# A nanobody against gamma-glutamylcyclotransferase

The nanobody covers a surface of Comamonadaceae gamma-glutamylcyclotransferase made of a helix with exposed leucines, the loop that follows it, and a neighbouring segment from earlier in the chain. Every structure and outcome below comes from a computer model, with nothing measured at the bench.

Target sequence: MPHSAGPAGPTRHVFVYGTLRAGGRNDIARFSPAPEHVADASIAGTLYDLGSYPGAVLGGTARVVGEIYAITSALEAQLDLLEEVKPGDSGEYIKRELKVQAGAKELVCLVYEIHPKRIVGRPVIASGDWLTHMRSIS

Starting nanobody: EVQLVESGGGLVQPGGSLTLSCAASGFTVSDEIMAWYRQAPGKKRELVAGIRFGGRKAYMDSVKGRFTISRDNAKNSVYLQMNSLRAEDTAVYYCAALLFRGPIRLYWGQGTLVTVSS

In silico complex, binder last:
Amino acid sequence: MPHSAGPAGPTRHVFVYGTLRAGGRNDIARFSPAPEHVADASIAGTLYDLGSYPGAVLGGTARVVGEIYAITSALEAQLDLLEEVKPGDSGEYIKRELKVQAGAKELVCLVYEIHPKRIVGRPVIASGDWLTHMRSIS
Amino acid sequence: EVQLVESGGGLVQPGGSLTLSCAASGFTVSDEIMAWYRQAPGKKRELVAGIRFGGRKAYMDSVKGRFTISRDNAKNSVYLQMNSLRAEDTAVYYCAALLFRGPIRLYWGQGTLVTVSS
């Protein structure tokens, strides 16, 4: 017997920079329950071309272009599955928390960082912008 | 209507084996991301194994080499072969599907209990 749902899980913020972006292959707005767009943003990091999807390594002086969404815990579970997050940070993506400038405010956001072993030999996307990159190679 | 029906759970001795089955209806398992999750009492539900629409498999570290996820497209089913079972594997196991048709949505089965006890 399913129990009646309690209150929706706490709102978290996620910064998305790849296929989940608006207009991307897995546009996050397609998910149910749907997220709420909060802001366009960028973070410090280097964006790599992994073929059909990108990966970002956080830090350094380069920028990664993305978007911030408010999400429920239910949506977070779906994103974790999509990104292959595993206990102990051994998955393809590692779930991080990072302060991100969102308009006039700073928000703590989930970011799915690519595991460093996956970027070996992969090209850097100099613009830091996955969607612009995909348009340039179509 | 999307449905996921798990079966194959039960009581097993440490070192034993079980095969869990997940019969899917309302969609084609090879077109979506299929996964097994488990939840032990007092713990968060955790991903055990997944299989993507391209066939790539992933496993949590503690089950690698002991568990195998597979699918049978003709039967529209997903399996979890569990070998060398340990007490720590005791949990309710859930079949899950992330469907990419229309709204992207995660569907859950009702779960099947696996108890590993001497």

Initially, binder residues I33, A35, L47 and L98 surround L81 on the target helix. The binder's second recognition loop, CDR2, meets target E84 and K86, while CDR3 runs along target R30 to S32. Each design is made from, and compared with, the best so far, called the incumbent.

## CDR2, CDR3 and the target helix

The first design is R56S+R105D. Binder R56 forms a salt bridge with target E84, and R105 rests against target S32. The pair is predicted to bind worse and is dropped. The model cannot place this binder reliably; losing the salt bridge may matter, but the two effects cannot be separated.

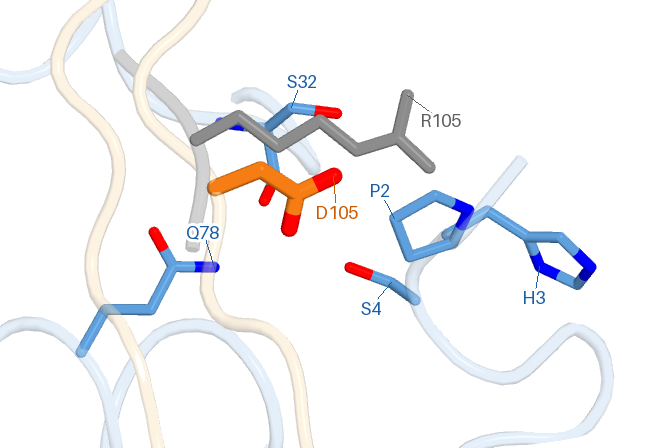
R105D is shown with target S32 and Q78, with the old side chain gray, the new one orange and target residues blue. In every panel, a dashed line is a polar contact in that particular model; the description keeps to bonds found in a majority of the models.

I104N+L106Y alters CDR3, where I104 lies against target R30 and F31 and makes backbone-to-backbone hydrogen bonds with R30 and S32, while L106 touches target Q78. A far weaker binder is expected, so the incumbent stays. No dependable pose emerges. Polar asparagine may pack poorly, or tyrosine may be too large.

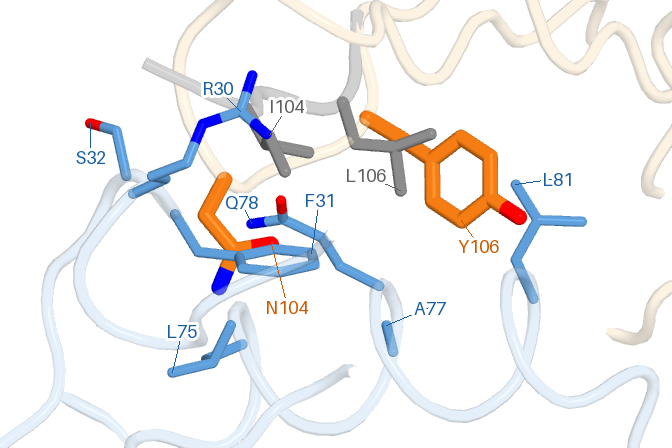
I104N+L106Y is overlaid on the incumbent's pose, near target R30, F31, S32 and Q78.

In I33F+R52A, the binder's original isoleucine touches target L81, and its arginine forms a salt bridge with target E84 and hydrogen bonds to the backbone of L81 and L82. The change is predicted to destabilize the complex greatly and is discarded. With the placement uncertain, crowding by phenylalanine and loss of the arginine's bonds are both plausible causes.

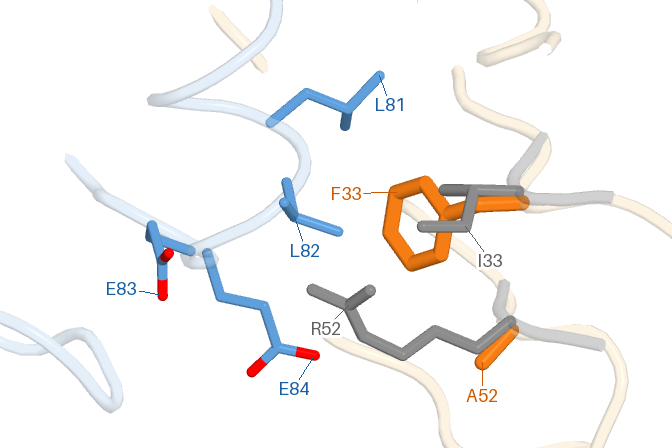
I33F+R52A is overlaid on the incumbent's pose, beside target L81 to E84.

P103S+I104M replaces binder P103, which only grazes target R30 and S32, and I104, which sits against target R30 and F31. By the model, this design is much less likely to bind, and it is set aside. No clear pose results, perhaps because both new residues are more flexible than those they replace.

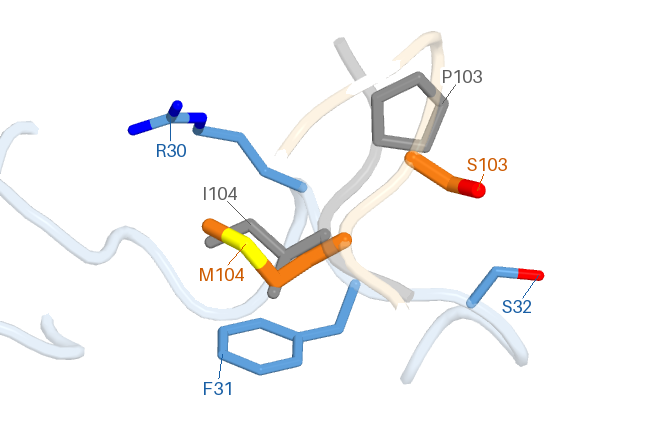
P103S+I104M appears with target R30, F31 and S32.

## The flank of CDR2 and the CDR3 turn

A58K puts a long, positive side chain at a binder position with no steady target contact. Binding is predicted to be worse, so alanine stays. K58 lies near target R118, suggesting charge repulsion. Binder R52 also loses its hydrogen bond to the backbone of target L81, and M60 its contact with target P87.

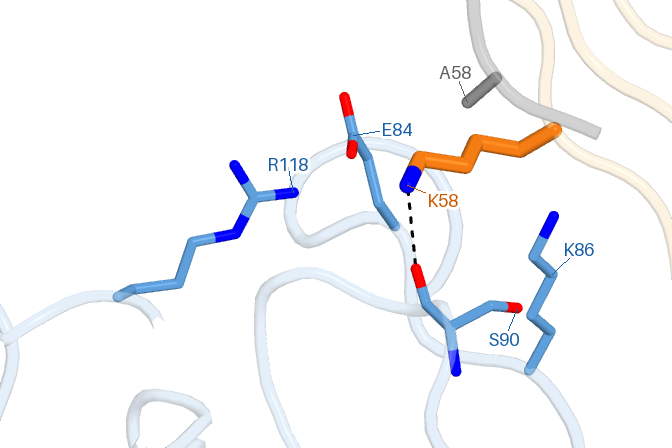
A58K is shown among target E84, K86, S90 and R118.

P103V changes only the binder proline that brushes target R30 and S32. The result is expected to be a much weaker binder and is not kept. The model finds no convincing placement. Since proline makes so little contact, its value may lie in its ring, which restricts the backbone and could shape the turn.

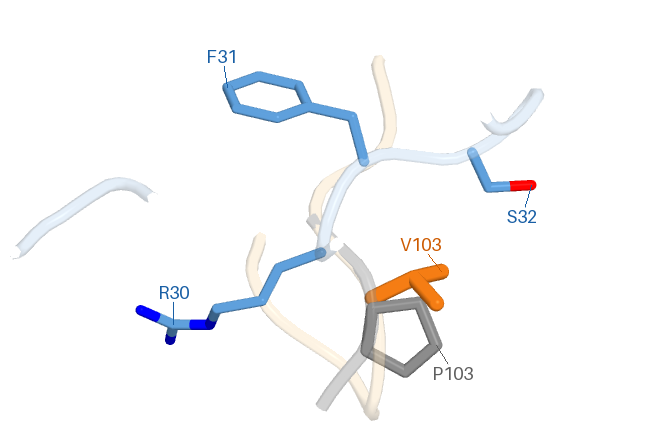
P103V appears beside target R30, F31 and S32.

Y59L mutates a binder residue whose backbone hydrogen-bonds to target K86. Predicted binding is about the same, and the incumbent remains. L59 keeps the bond, although binder L47 loses contact with target L81. A main-chain interaction probably asks little of the side chain.

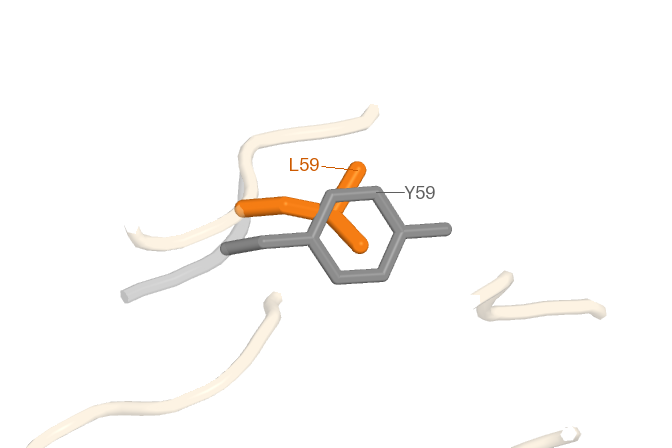
Y59L is shown with no target residue close enough to draw.

P103I exchanges the binder proline, in glancing contact with target R30 and S32, for a larger hydrophobic residue. It is predicted to bind far worse, and proline stays. The pose is again unresolved. As with valine, hydrophobic bulk seems no substitute for the ring.

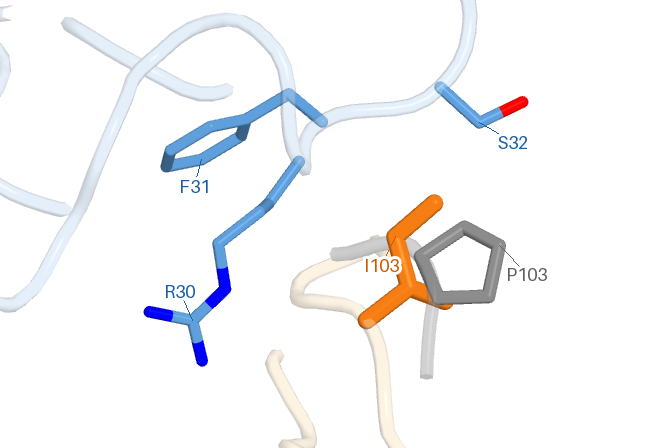
P103I is drawn with target R30, F31 and S32.

## The target loops on either side of the helix

R52H+G102E replaces the binder arginine bonded to target L81, L82 and E84, and a glycine that scarcely reaches target R30. Together the mutations are predicted to stabilize the complex, and this design becomes the incumbent.

The binder shifts. H52 lies against target V85, K86 and P87, I33 gains contact with target L82 and V85, and L47 reaches target E84. In exchange, binder R56, Y59 and M60 lose their respective links to target E84, K86 and P87. E102 still only skims target R30. The new packing may outweigh the lost salt bridges, but neither mutation can be credited alone.

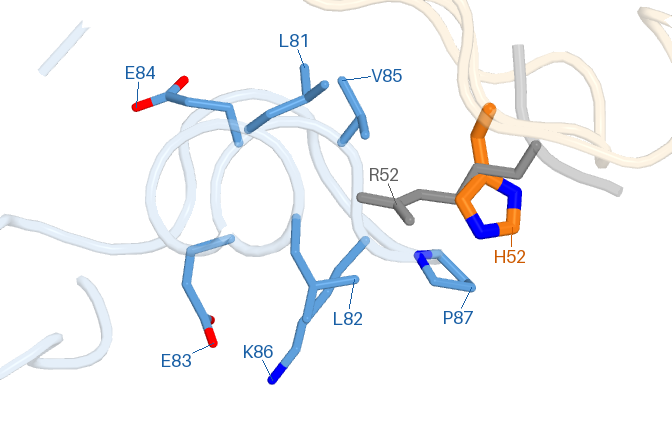
R52H is shown along target L81 to P87.

P103T+I104Q acts on the shifted interface, where binder P103 rests on target S32 and I104 retains its contacts with target R30 to S32. The model makes binding much less likely, so both mutations are dropped. It offers no reliable pose; a looser turn and lost hydrophobic packing could each contribute.

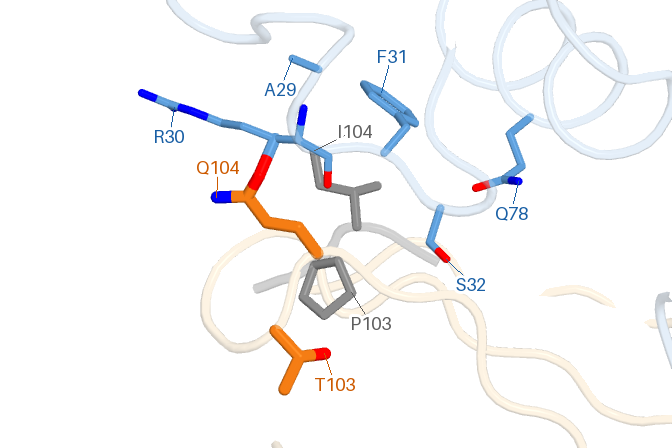
P103T+I104Q appears with target A29 to S32 and Q78.

R56S now comes alone. In the incumbent, binder R56 lies against target G88 and D89 and hydrogen-bonds to the G88 backbone. This design is expected to be a stronger binder and is carried forward. S56 keeps that hydrogen bond and touches target P87, perhaps at less cost than immobilizing a long arginine. Unlike in the first design, the mutation has no E84 salt bridge to remove and no accompanying R105D; either difference could explain the contrast.

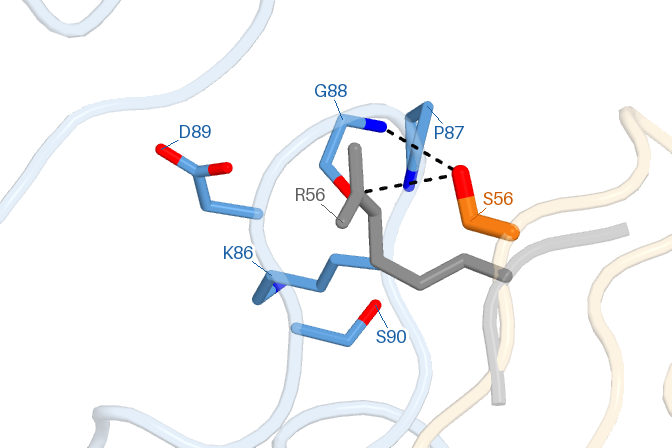
R56S is shown beside target K86 to S90.

## The hydrophobic centre and its CDR3 border

A35Y enlarges a small binder residue that touches target L81. It is predicted to destabilize the complex severely, and alanine is retained. The model settles on no pose, probably because a space suited to a methyl group cannot hold an aromatic ring.

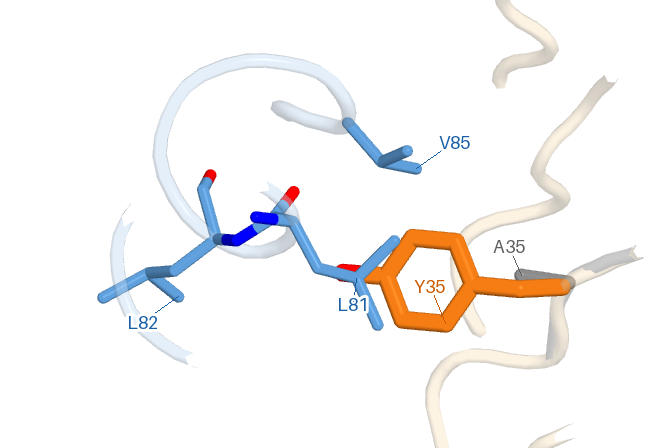
A35Y is overlaid on the incumbent's pose, near target L81, L82 and V85.

P103G+R105I changes two binder residues that meet target S32, proline through packing and arginine through a hydrogen bond. Predicted binding is far worse, leaving the incumbent in place. The pose moves, G103 and I105 merely graze target R30 and S32 respectively, and binder E102 loses the salt bridge to R30 that it makes in the incumbent. Glycine may loosen the turn, while isoleucine's side chain cannot hydrogen-bond.

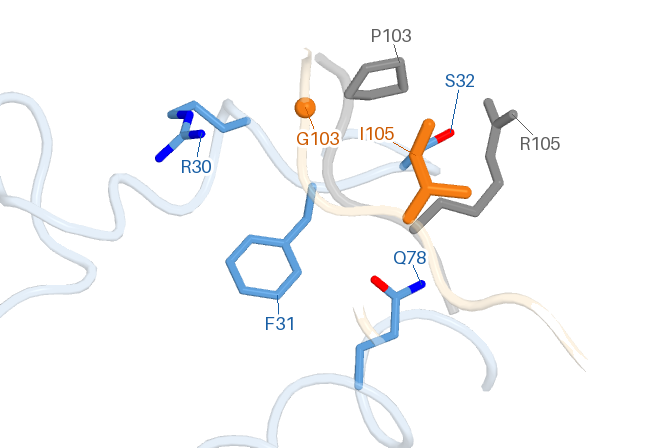
P103G+R105I is drawn with target R30, F31, S32 and Q78.

I33Y replaces the binder isoleucine lying against target L81 and V85. A much weaker binder is expected, and the mutation is discarded. Y33 touches both residues as well as target L82, and binder Y37 and L106 gain contacts with target A77. However, binder H52 loses target K86, F100 loses target L82, and K44 approaches the like-charged target R12. The ring may win its contacts at its neighbours' expense.

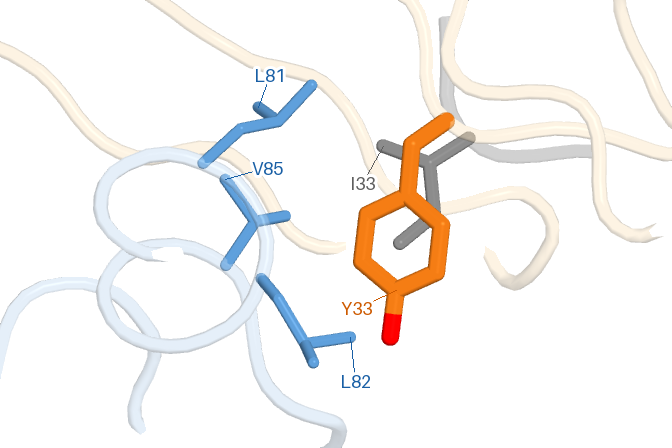
I33Y appears against target L81, L82 and V85.

I33R+F100Y changes that same isoleucine, on target L81 and V85, along with binder F100, which touches target L82. By the model, the design is far less likely to bind, so it is not adopted. R33 lies along target L81 and L82 and hydrogen-bonds to the V85 backbone, while Y100 bonds to target N26. Binder Y37 and S56 gain hydrogen bonds to the target backbone, but S56 loses target P87 and K44 again nears target R12. The extra bonds may not repay the cost of placing polar groups on a hydrophobic patch.

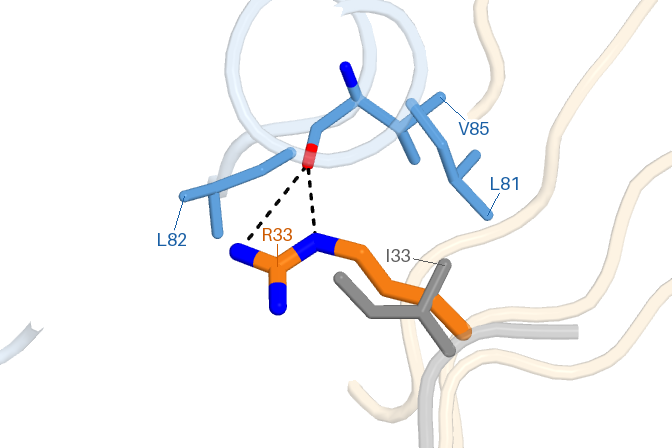
I33R is shown with target L81, L82 and V85.

## The interface as a whole

The best design carries R52H+R56S+G102E and is predicted to bind far better than the starting nanobody.

Final sequence: EVQLVESGGGLVQPGGSLTLSCAASGFTVSDEIMAWYRQAPGKKRELVAGIHFGGSKAYMDSVKGRFTISRDNAKNSVYLQMNSLRAEDTAVYYCAALLFREPIRLYWGQGTLVTVSS

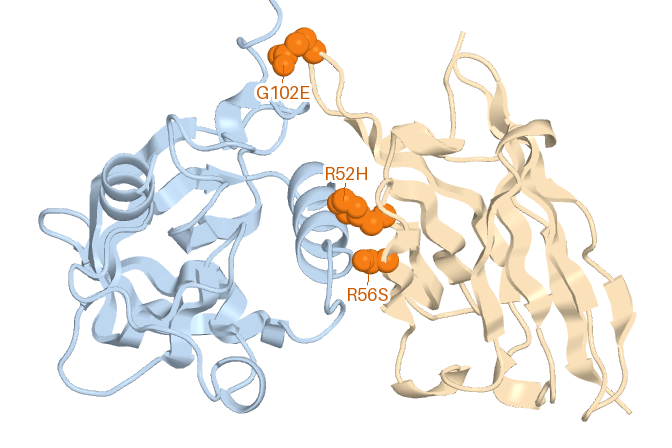
The final complex shows the target in pale blue and the binder in pale orange, with side chains that differ from the start as orange spheres.

The predictions favor a closely fitted hydrophobic centre. Binder I33, A35 and L47 cover target L81, F100 meets target L82, and L98 and L106 lie against target Q78. Position 33 appears to need a medium aliphatic side chain, and position 35 a small one.

Along target V85 to G88, the favored binder has compact polar residues, H52 and S56. Along target R30 to S32, it keeps P103 at the turn and I104 for packing and backbone pairing, although I104 is never mutated alone. Acidic E102 pairs with target R30, and R105 hydrogen-bonds to target S32.

Binder position 59 tolerates leucine. The predictions argue against bulky or charged residues at 33, an aromatic ring at 35, positive charge at 58 near target R118, and every tested replacement of P103.